User: The target is a coat protein from Steitzviridae.

Target sequence: MLADPITIAANAPTPSLVFKVVKADGYGSERRDAGGIYSLVITHEDGKGKTANRHYVKISETKDAVNPYTGGTSKQTATVSLSVSRPAFGWTTANIVDLIEALMDTLNDAEFTPSNLVQFQS

Starting binder: GDDDRDWSEGENMGMIMLQYIQLFLLRQRFPGVRREVDAIRRSLIVTARAFAAVADSGDSAKVKKRGLRRVRRALLRIQRRINRVARAAQ

Here is the predicted structure of the unmutated complex.
């Protein structure tokens, strides 16, 4: 059984999200919150020794949004993801775990807040 | 149910990645829980290393499967701790 539920911390105006599994197989899972607005997708791809093994975790939010230039409303989806690519050779799982740790140490540095990170993209 | 369904190496990796993300978000959003988040993160680091040791071993498929089950159980305990901190932080 996959971990169920999974809770993401509240970040006003976004409430604390409880994600329950709605679909799962050997290549990944999809979870949704109770309102169906948020999805959490975990995917892994086996390169079978020929291409990279890949893993990703994606959080998406879908809502009706007003276009400020037209006044019209349509559903829009925002997505944040983390991905890992392990080449077919040259890297062990331990090497990849160490690299994930290095990334997370960087992101936990005081200068790499979520606010600092996203201001470069908006 | 499938409470004892084995996780593939990929599923274990995905959960490890997800837990790092959850802990990062908690740490950034709620300074008041930073100490507890860091304690959980240390447990995750240990568990991720155990996962890597199993994945990289030359052990038989049967022995690896047992090792991955132990990792899975540790990750599920970590997830419960994360969920508790997340609820308490709001």
């Amino acid at each position: 059984m996959l971990a169920d539920p999974i809770t993401i911390a509240a970040n006003a105006p976004t409430p604390s999200l409880v994600f329950k599994v709605v679909k799962a197989d050997g290549y990944g899972s999809e979870r949704r919150d109770a309102g169906g607005i948020y999805s959490l997708v975990i995917t892994h791809e086996d390169g079978k020794g020929k291409t990279a093994n890949r893993h990703y975790v994606k959080i998406s939010e879908t809502k009706d949004a007003v276009n400020p230039y037209t006044g019209g409303t349509s559903k829009q989806t925002a997505t944040v993801s983390l991905s890992v690519s392990r080449p077919a050779f040259g890297w062990t799982t331990a090497n990849i775990v160490d690299l994930i740790e290095a990334l997370m140490d960087t992101l936990n540095d005081a200068e790499f807040t979520p606010s600092n990170l996203v201001q470069f993209q908006s | 149910g499938d409470d004892d369904r084995d996780w593939s190496e990929g599923e274990n990796m995905g959960m490890i990645m997800l837990q790092y993300i959850q802990l990062f978000l908690l740490r950034q959003r709620f300074p008041g829980v930073r100490r507890e988040v860091d304690a959980i993160r240390r447990s995750l680091i240990v568990t991720a290393r155990a996962f890597a040791a199993v994945a990289d071993s030359g052990d038989s498929a049967k022995v690896k499967k047992r090792g991955l089950r132990r990792v899975r159980r540790a990750l599920l305990r970590i997830q419960r701790r994360i969920n508790r901190v997340a609820r308490a932080a709001q």

Advisor: All structures and binding outcomes here are computed predictions, not laboratory measurements.

User: The first candidate makes the binder replacements G10D, L25Y, R72A and R87E. Gly10 and Leu25, in helix 1, graze target His44/His55 and Ile8 respectively. In helix 3, Arg72 brushes target Met1 and Arg87 has no lasting partner. What happens?

Advisor: Predicted binding is stronger, and this becomes the working design. Asp10 rests against target His44 with a backbone hydrogen bond, while the other new residues make little contact. That bond may help, though the replacements are not separated.

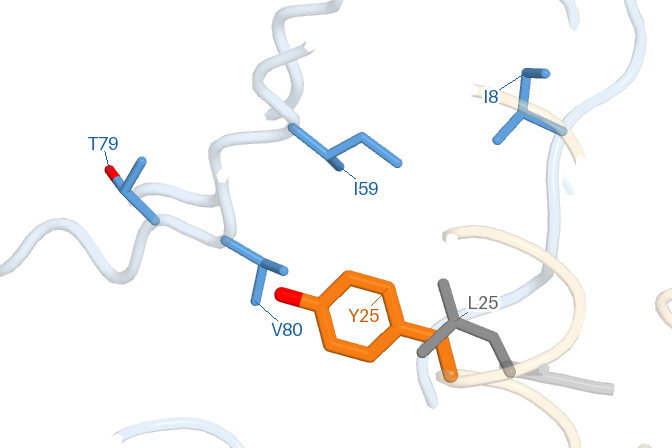
L25Y near target Ile8 and Ile59, with the old side chain gray, the new one orange and target residues blue. The close-ups each come from a single predicted structure, whose polar contacts are dashed; the text follows the consensus of the predictions, so the two can differ.

User: What about M13L, R27V, F51L and A55E? Met13 touches target His55, Arg27 skims target Asn108, and helix 2's Phe51 and Ala55 meet target Thr93.

Advisor: This scores far below the working design. Leu13 and Glu55 keep their partners, but Val27 and Leu51 have none. Leucine may lack the ring's reach toward the target helix.

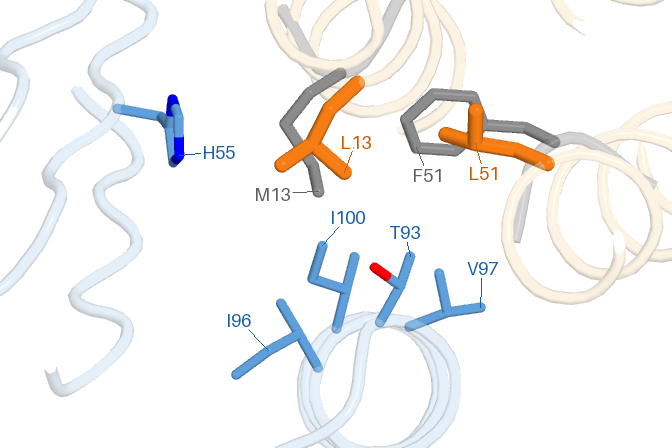
M13L and F51L with target His55, Thr93 and Val97.

User: And D10Y, R49K, N83D and Q90K? Asp10 bonds to target His44, Arg49 pairs with target Glu101, and Asn83 and Gln90 bond to the target backbone at Thr7 and Ser16.

Advisor: The ranking is about level, so the working design stays. Tyr10 keeps the backbone bond and adds target Tyr27, Asp46 and His55, and Lys49 pairs with target Asp98 and Glu101. Asp83 and Lys90 lose their bonds, perhaps cancelling those gains.

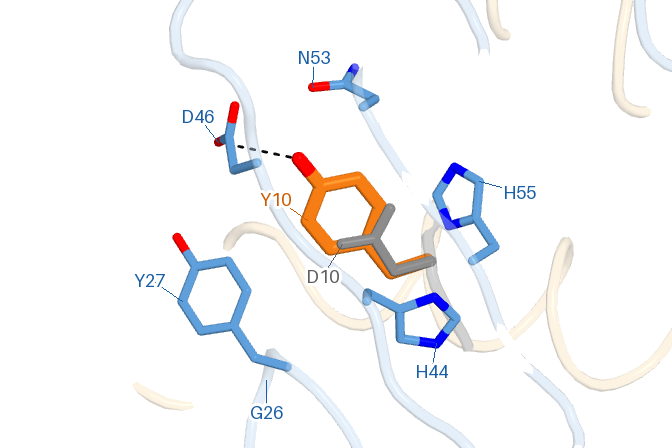
D10Y among target Tyr27, His44, Asp46 and His55.

User: Next come G14H, R41N, N83A and A86L. Gly14 lies near target Ile42, His44 and Val57, Arg41 pairs with target Asp105, Asn83 bonds to target Thr7, and Ala86 touches target Ala9.

Advisor: They are predicted to weaken binding. His14 and Leu86 add contacts, but the Asp105 salt bridge, the Thr7 bond and binder Asp10's backbone bond disappear. Histidine may crowd the space glycine leaves open.

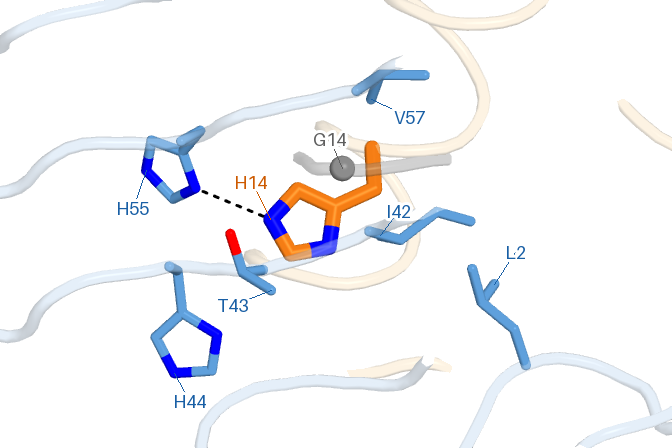
G14H beside target Ile42, His44 and His55.

User: How do E11D, I45K, F51Y and A52R fare? Glu11 bonds to the backbone of target Met1 and Leu2. Along helix 2, Ile45 touches target Glu101, Phe51 target Thr93, and Ala52 target Thr93 and Ala94.

Advisor: The candidate ranks lower. The shorter Asp11 bonds to target His44 instead, Lys45 only grazes target Glu101, and Tyr51 and Arg52 reach target Val97. Arg52 pairs with target Asp98 while binder Arg49 loses its salt bridge, so the new pairing may be merely a trade.

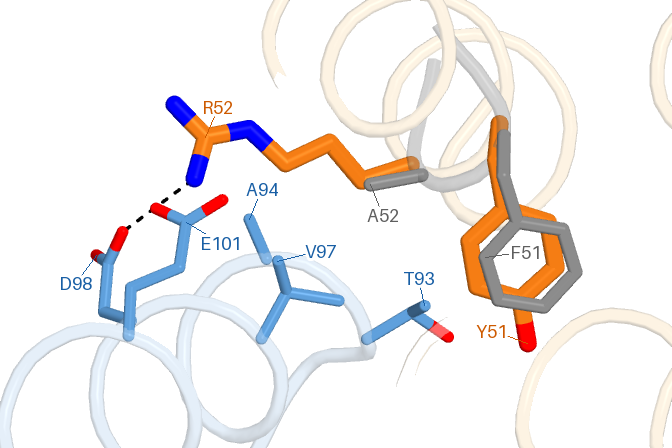
A52R and F51Y facing target Thr93, Val97 and Asp98.

User: Consider D10E, L18I, R27L and E87P. Asp10 bonds to target His44, Leu18 touches target Leu40, Arg27 skims target Asn108, and Glu87 brushes target Thr7 and Ser16.

Advisor: Predicted binding is much weaker. Glu10 keeps its bond, Ile18 shifts to target Ile42 and Val57, and Leu27 leans on target Asn108. These contacts hardly explain the drop, though Pro87, with no partner, could disrupt the end of helix 3.

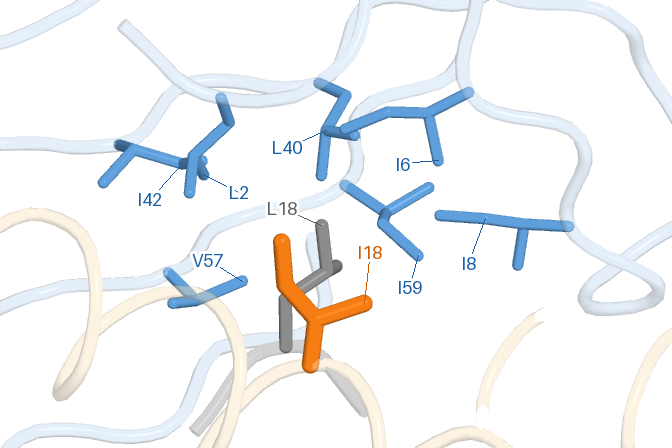
L18I among target Leu40, Ile42 and Val57.

User: What of Y20Q, R41K, F51K and R69I? Tyr20 lies against target Ile100 and Met104, Arg41 pairs with target Asp105, Phe51 meets target Thr93, and Arg69 has no regular partner.

Advisor: They rank far lower, with no reliable placement of the binder from which to read contacts. Swapping two aromatic rings for polar chains plausibly removes hydrophobic cover from the target helix.

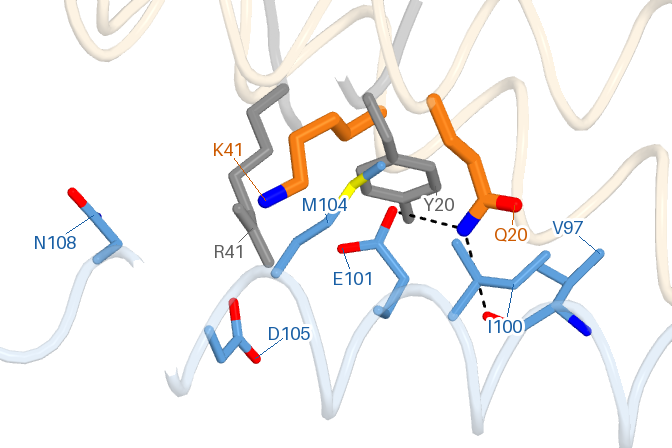
Y20Q and R41K near target Ile100, Met104 and Asp105.

User: And E11R with F24Y? Glu11 bonds to target Met1 and Leu2, and Phe24 sits against target Met104, Leu107 and Pro114.

Advisor: Predicted binding is essentially unchanged, and neither is kept. Tyr24 preserves the ring's contacts. Arg11 touches target Leu2 without the hydrogen bonds, suggesting they are dispensable.

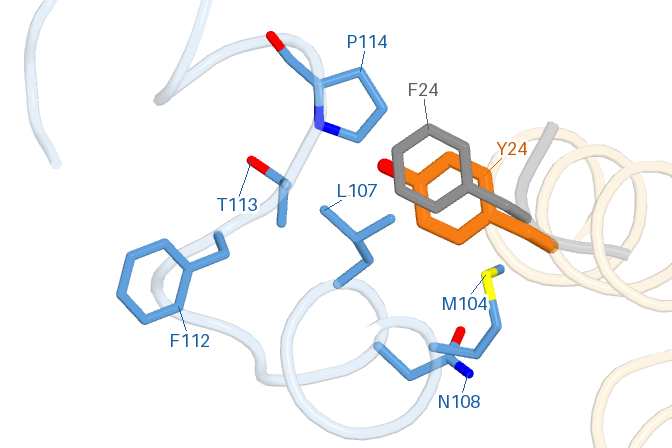
F24Y against target Met104, Leu107 and Pro114.

User: What do Q28K and I45K do? Gln28, in helix 1, grazes target Leu107 and Phe112, and Ile45 touches target Glu101.

Advisor: They are predicted to stabilize the complex, and both enter the working design. Lys28 bonds to the backbone of target Leu107, Asn108 and Asp109, at a helix end where exposed carbonyls suit a positive charge. Lys45 only brushes target Glu101 and Asp105 and also appears in a lower-ranked candidate, so Lys28 seems the likelier contributor.

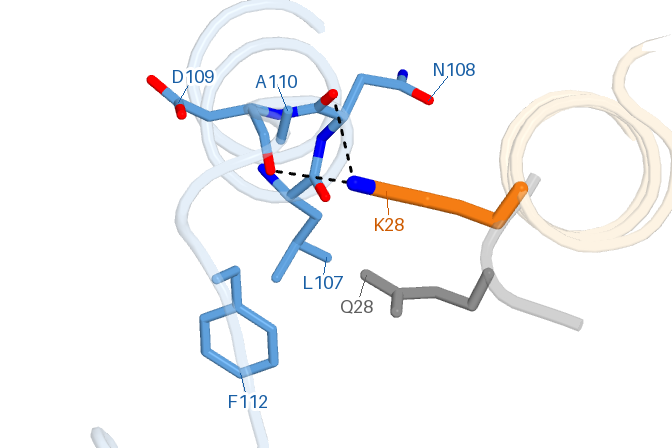
Q28K beside target Leu107, Asn108 and Asp109.

User: Now take W7Y, D56F, L76W and A86M. Trp7 touches target Asp25 and Gly26, and Asp56 hydrogen-bonds to target Thr93 and Ala94. Leu76 meets target Met1 and Ala3, and Ala86 target Thr7 and Ala9.

Advisor: The candidate scores far below the working design, and its docking is too uncertain to describe. Asp56 probably caps the start of the target helix, which phenylalanine cannot do. Extra bulk in helix 3 may also interfere.

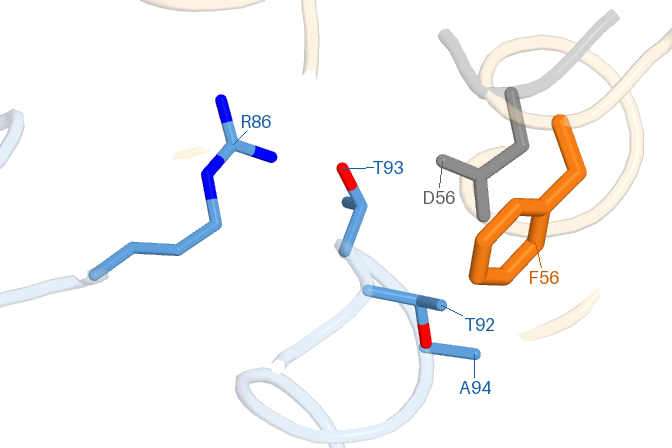
D56F near target Thr92, Thr93 and Ala94.

User: How about W7K, I21V, R29A and F30H? Trp7 touches target Asp25 and Gly26, and Ile21 target Val57 and Leu82. Arg29 bonds to target Asn11, and the loop residue Phe30 meets target Ala9.

Advisor: This ranks higher and becomes the working design. Lys7, Val21 and Ala29 retain target Gly26, Leu82 and Asn11 respectively. His30 still touches target Ala9 and adds a bond to the backbone of target Ala10. A polar ring may suit that loop, but its share is not isolated.

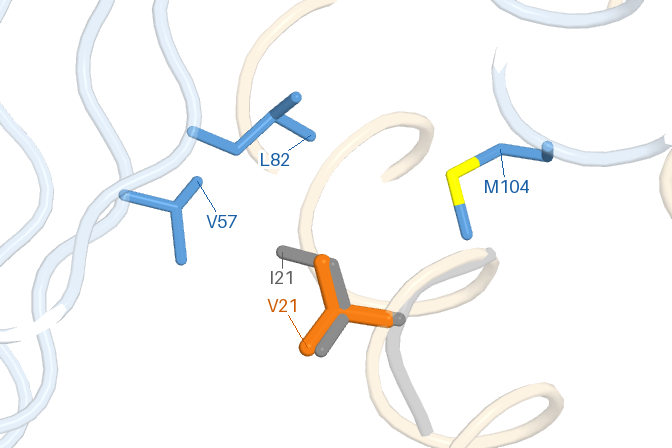
I21V with target Val57 and Leu82.

User: Next are D10E, A52V, Q79L and A86L. Asp10 contacts target His44 and His55, Ala52 target Thr93 and Ala94, Gln79 target Ala3 and Ile6, and Ala86 target Thr7 and Ala9.

Advisor: They are predicted to destabilize the complex greatly. The new residues mostly keep their partners, but binder Leu18 loses target Val57 and binder Val21 loses target Leu82. Larger side chains may lift helix 1 off the target sheet. Glu10 again accompanies a steep drop that its own contacts don't explain.

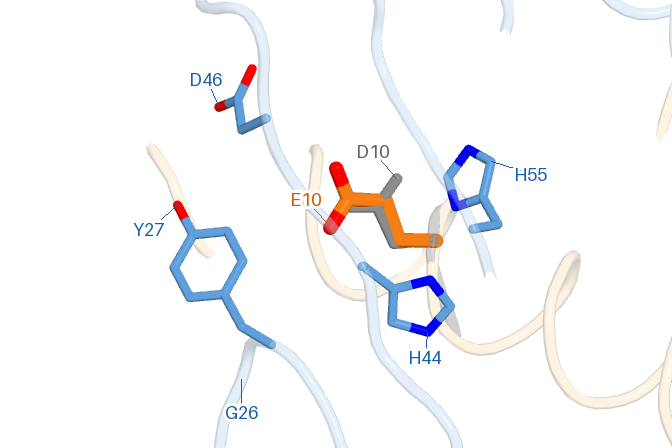
D10E beside target His44, Asp46 and His55.

User: And A29R with L76Y? Ala29 touches target Asn11, and Leu76 target Met1 and Ala3.

Advisor: Predicted binding is weaker. Arg29 regains its bond to target Asn11 and Tyr76 keeps leucine's partners, yet binder Leu18 loses target Ile6 and Leu40. Since earlier working designs carry Arg29, the bulky tyrosine is the likelier cause.

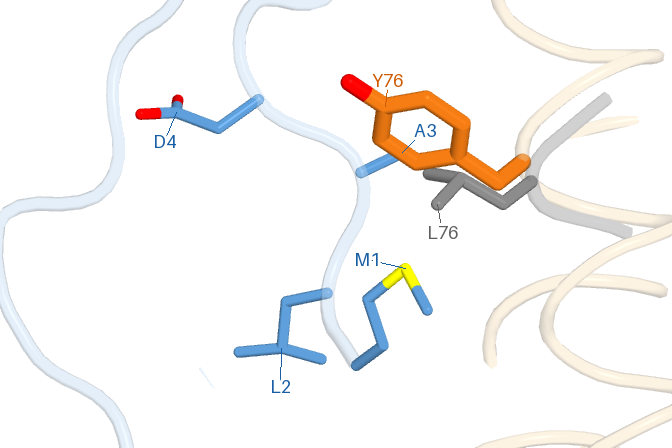
L76Y near target Met1 and Ala3.

User: What follows from R41N and Q90E? Arg41 pairs with target Asp105, and Gln90 touches target Ala9 and bonds to target Ser16.

Advisor: The candidate scores about even with the working design, which stays. Glu90 keeps the Ser16 bond, while Asn41 has no lasting contact. Arg41's salt bridge seems optional here, perhaps because binder Lys45 also reaches Asp105.

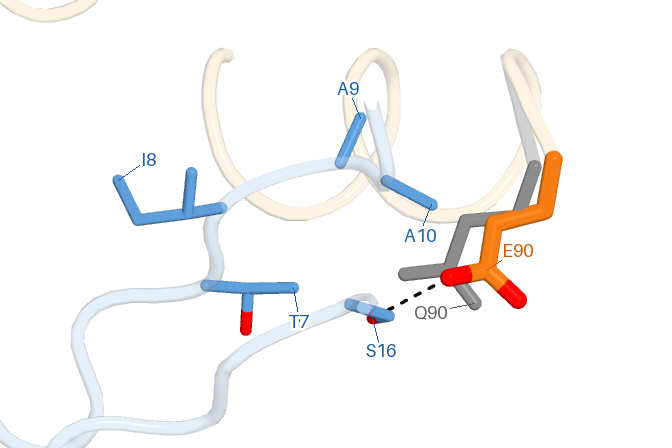
Q90E near target Ala9 and Ser16.

User: Consider D6S, Q22L, R27Q and A86Q. Asp6 sits near the like charge of target Asp46, Gln22 touches target Ile6, Arg27 skims target Asn108, and Ala86 meets target Thr7 and Ala9.

Advisor: These are predicted to weaken binding. Ser6 removes the repulsion, Leu22 adds target Ile8, and Gln86 bonds to the backbone of target Thr7. However, binder Tyr25 loses the hold it now has on target Ala9 and Asn11, possibly because the new side chains displace that loop.

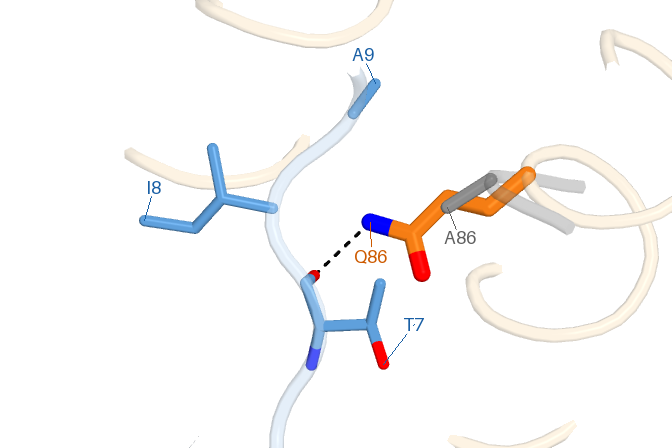
A86Q beside target Thr7, Ile8 and Ala9.

User: What about M15I, R41K, A48Y and A55I? Met15 touches target Ala3, Arg41 pairs with target Asp105, Ala48 grazes target Val97, and Ala55 meets target Thr93.

Advisor: The candidate ranks far lower and yields no dependable binding arrangement. Bulky replacements for the alanines may keep helix 2 from approaching the target helix, though no single cause is established.

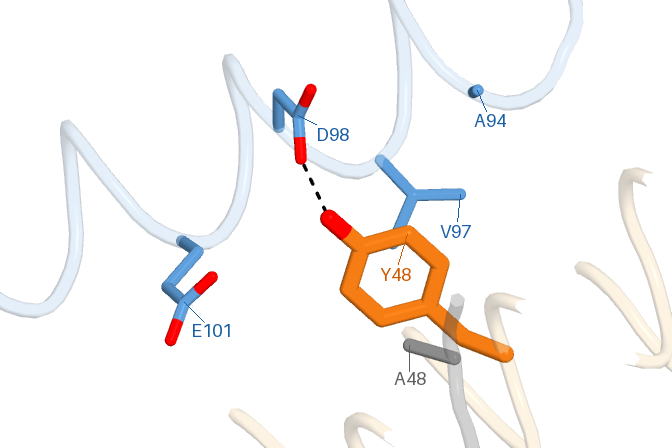
A48Y facing target Ala94, Val97 and Asp98.

User: Which design is best overall?

Advisor: The one carrying G10D, L25Y, R72A, R87E, Q28K, I45K, W7K, I21V, R29A and F30H. It ranks far above the start, with a confidently predicted interface.

Final binder: GDDDRDKSEDENMGMIMLQYVQLFYLRKAHPGVRREVDAIRRSLKVTARAFAAVADSGDSAKVKKRGLRRVARALLRIQRRINRVAEAAQ

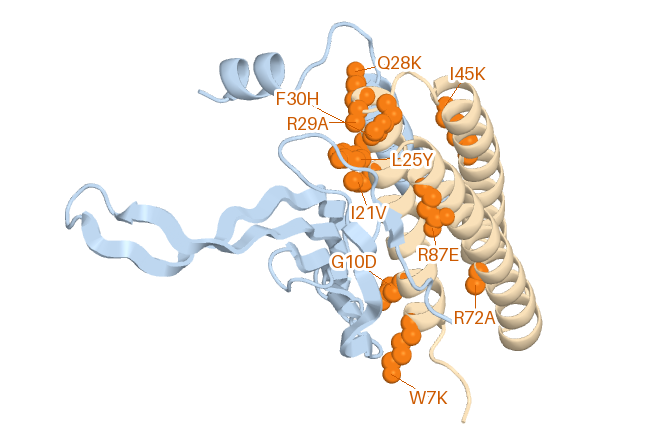
The final complex, with the target pale blue, the binder pale orange and side chains that differ from the start as orange spheres.

User: What does this target want from a binder?

Advisor: The predictions favor a hydrophobic face on binder helix 1. Met17, Leu18 and Val21 cover the target sheet around Leu40, Val57 and Leu82, while aromatic rings at 20 and 24 meet target Ile100, Met104 and Leu107.

Around that core, they favor polar groups that reach the target backbone: binder Asp10 at His44, Tyr25 at Ala9, His30 at Ala10, Asn83 at Thr7, and Asp56 and Lys28 at opposite ends of the target helix. Binder Phe51 lies against that helix, and Lys45 complements its acidic Glu101 and Asp105.

They disfavor candidates that enlarge binder Gly14, Leu76 or the alanines at 48, 52, 55 and 86, replace Phe51 or Arg27, or introduce Glu10 or Lys41. Because these replacements come in groups, each warning is tentative. Added contacts often fail to improve predicted binding when existing ones are lost.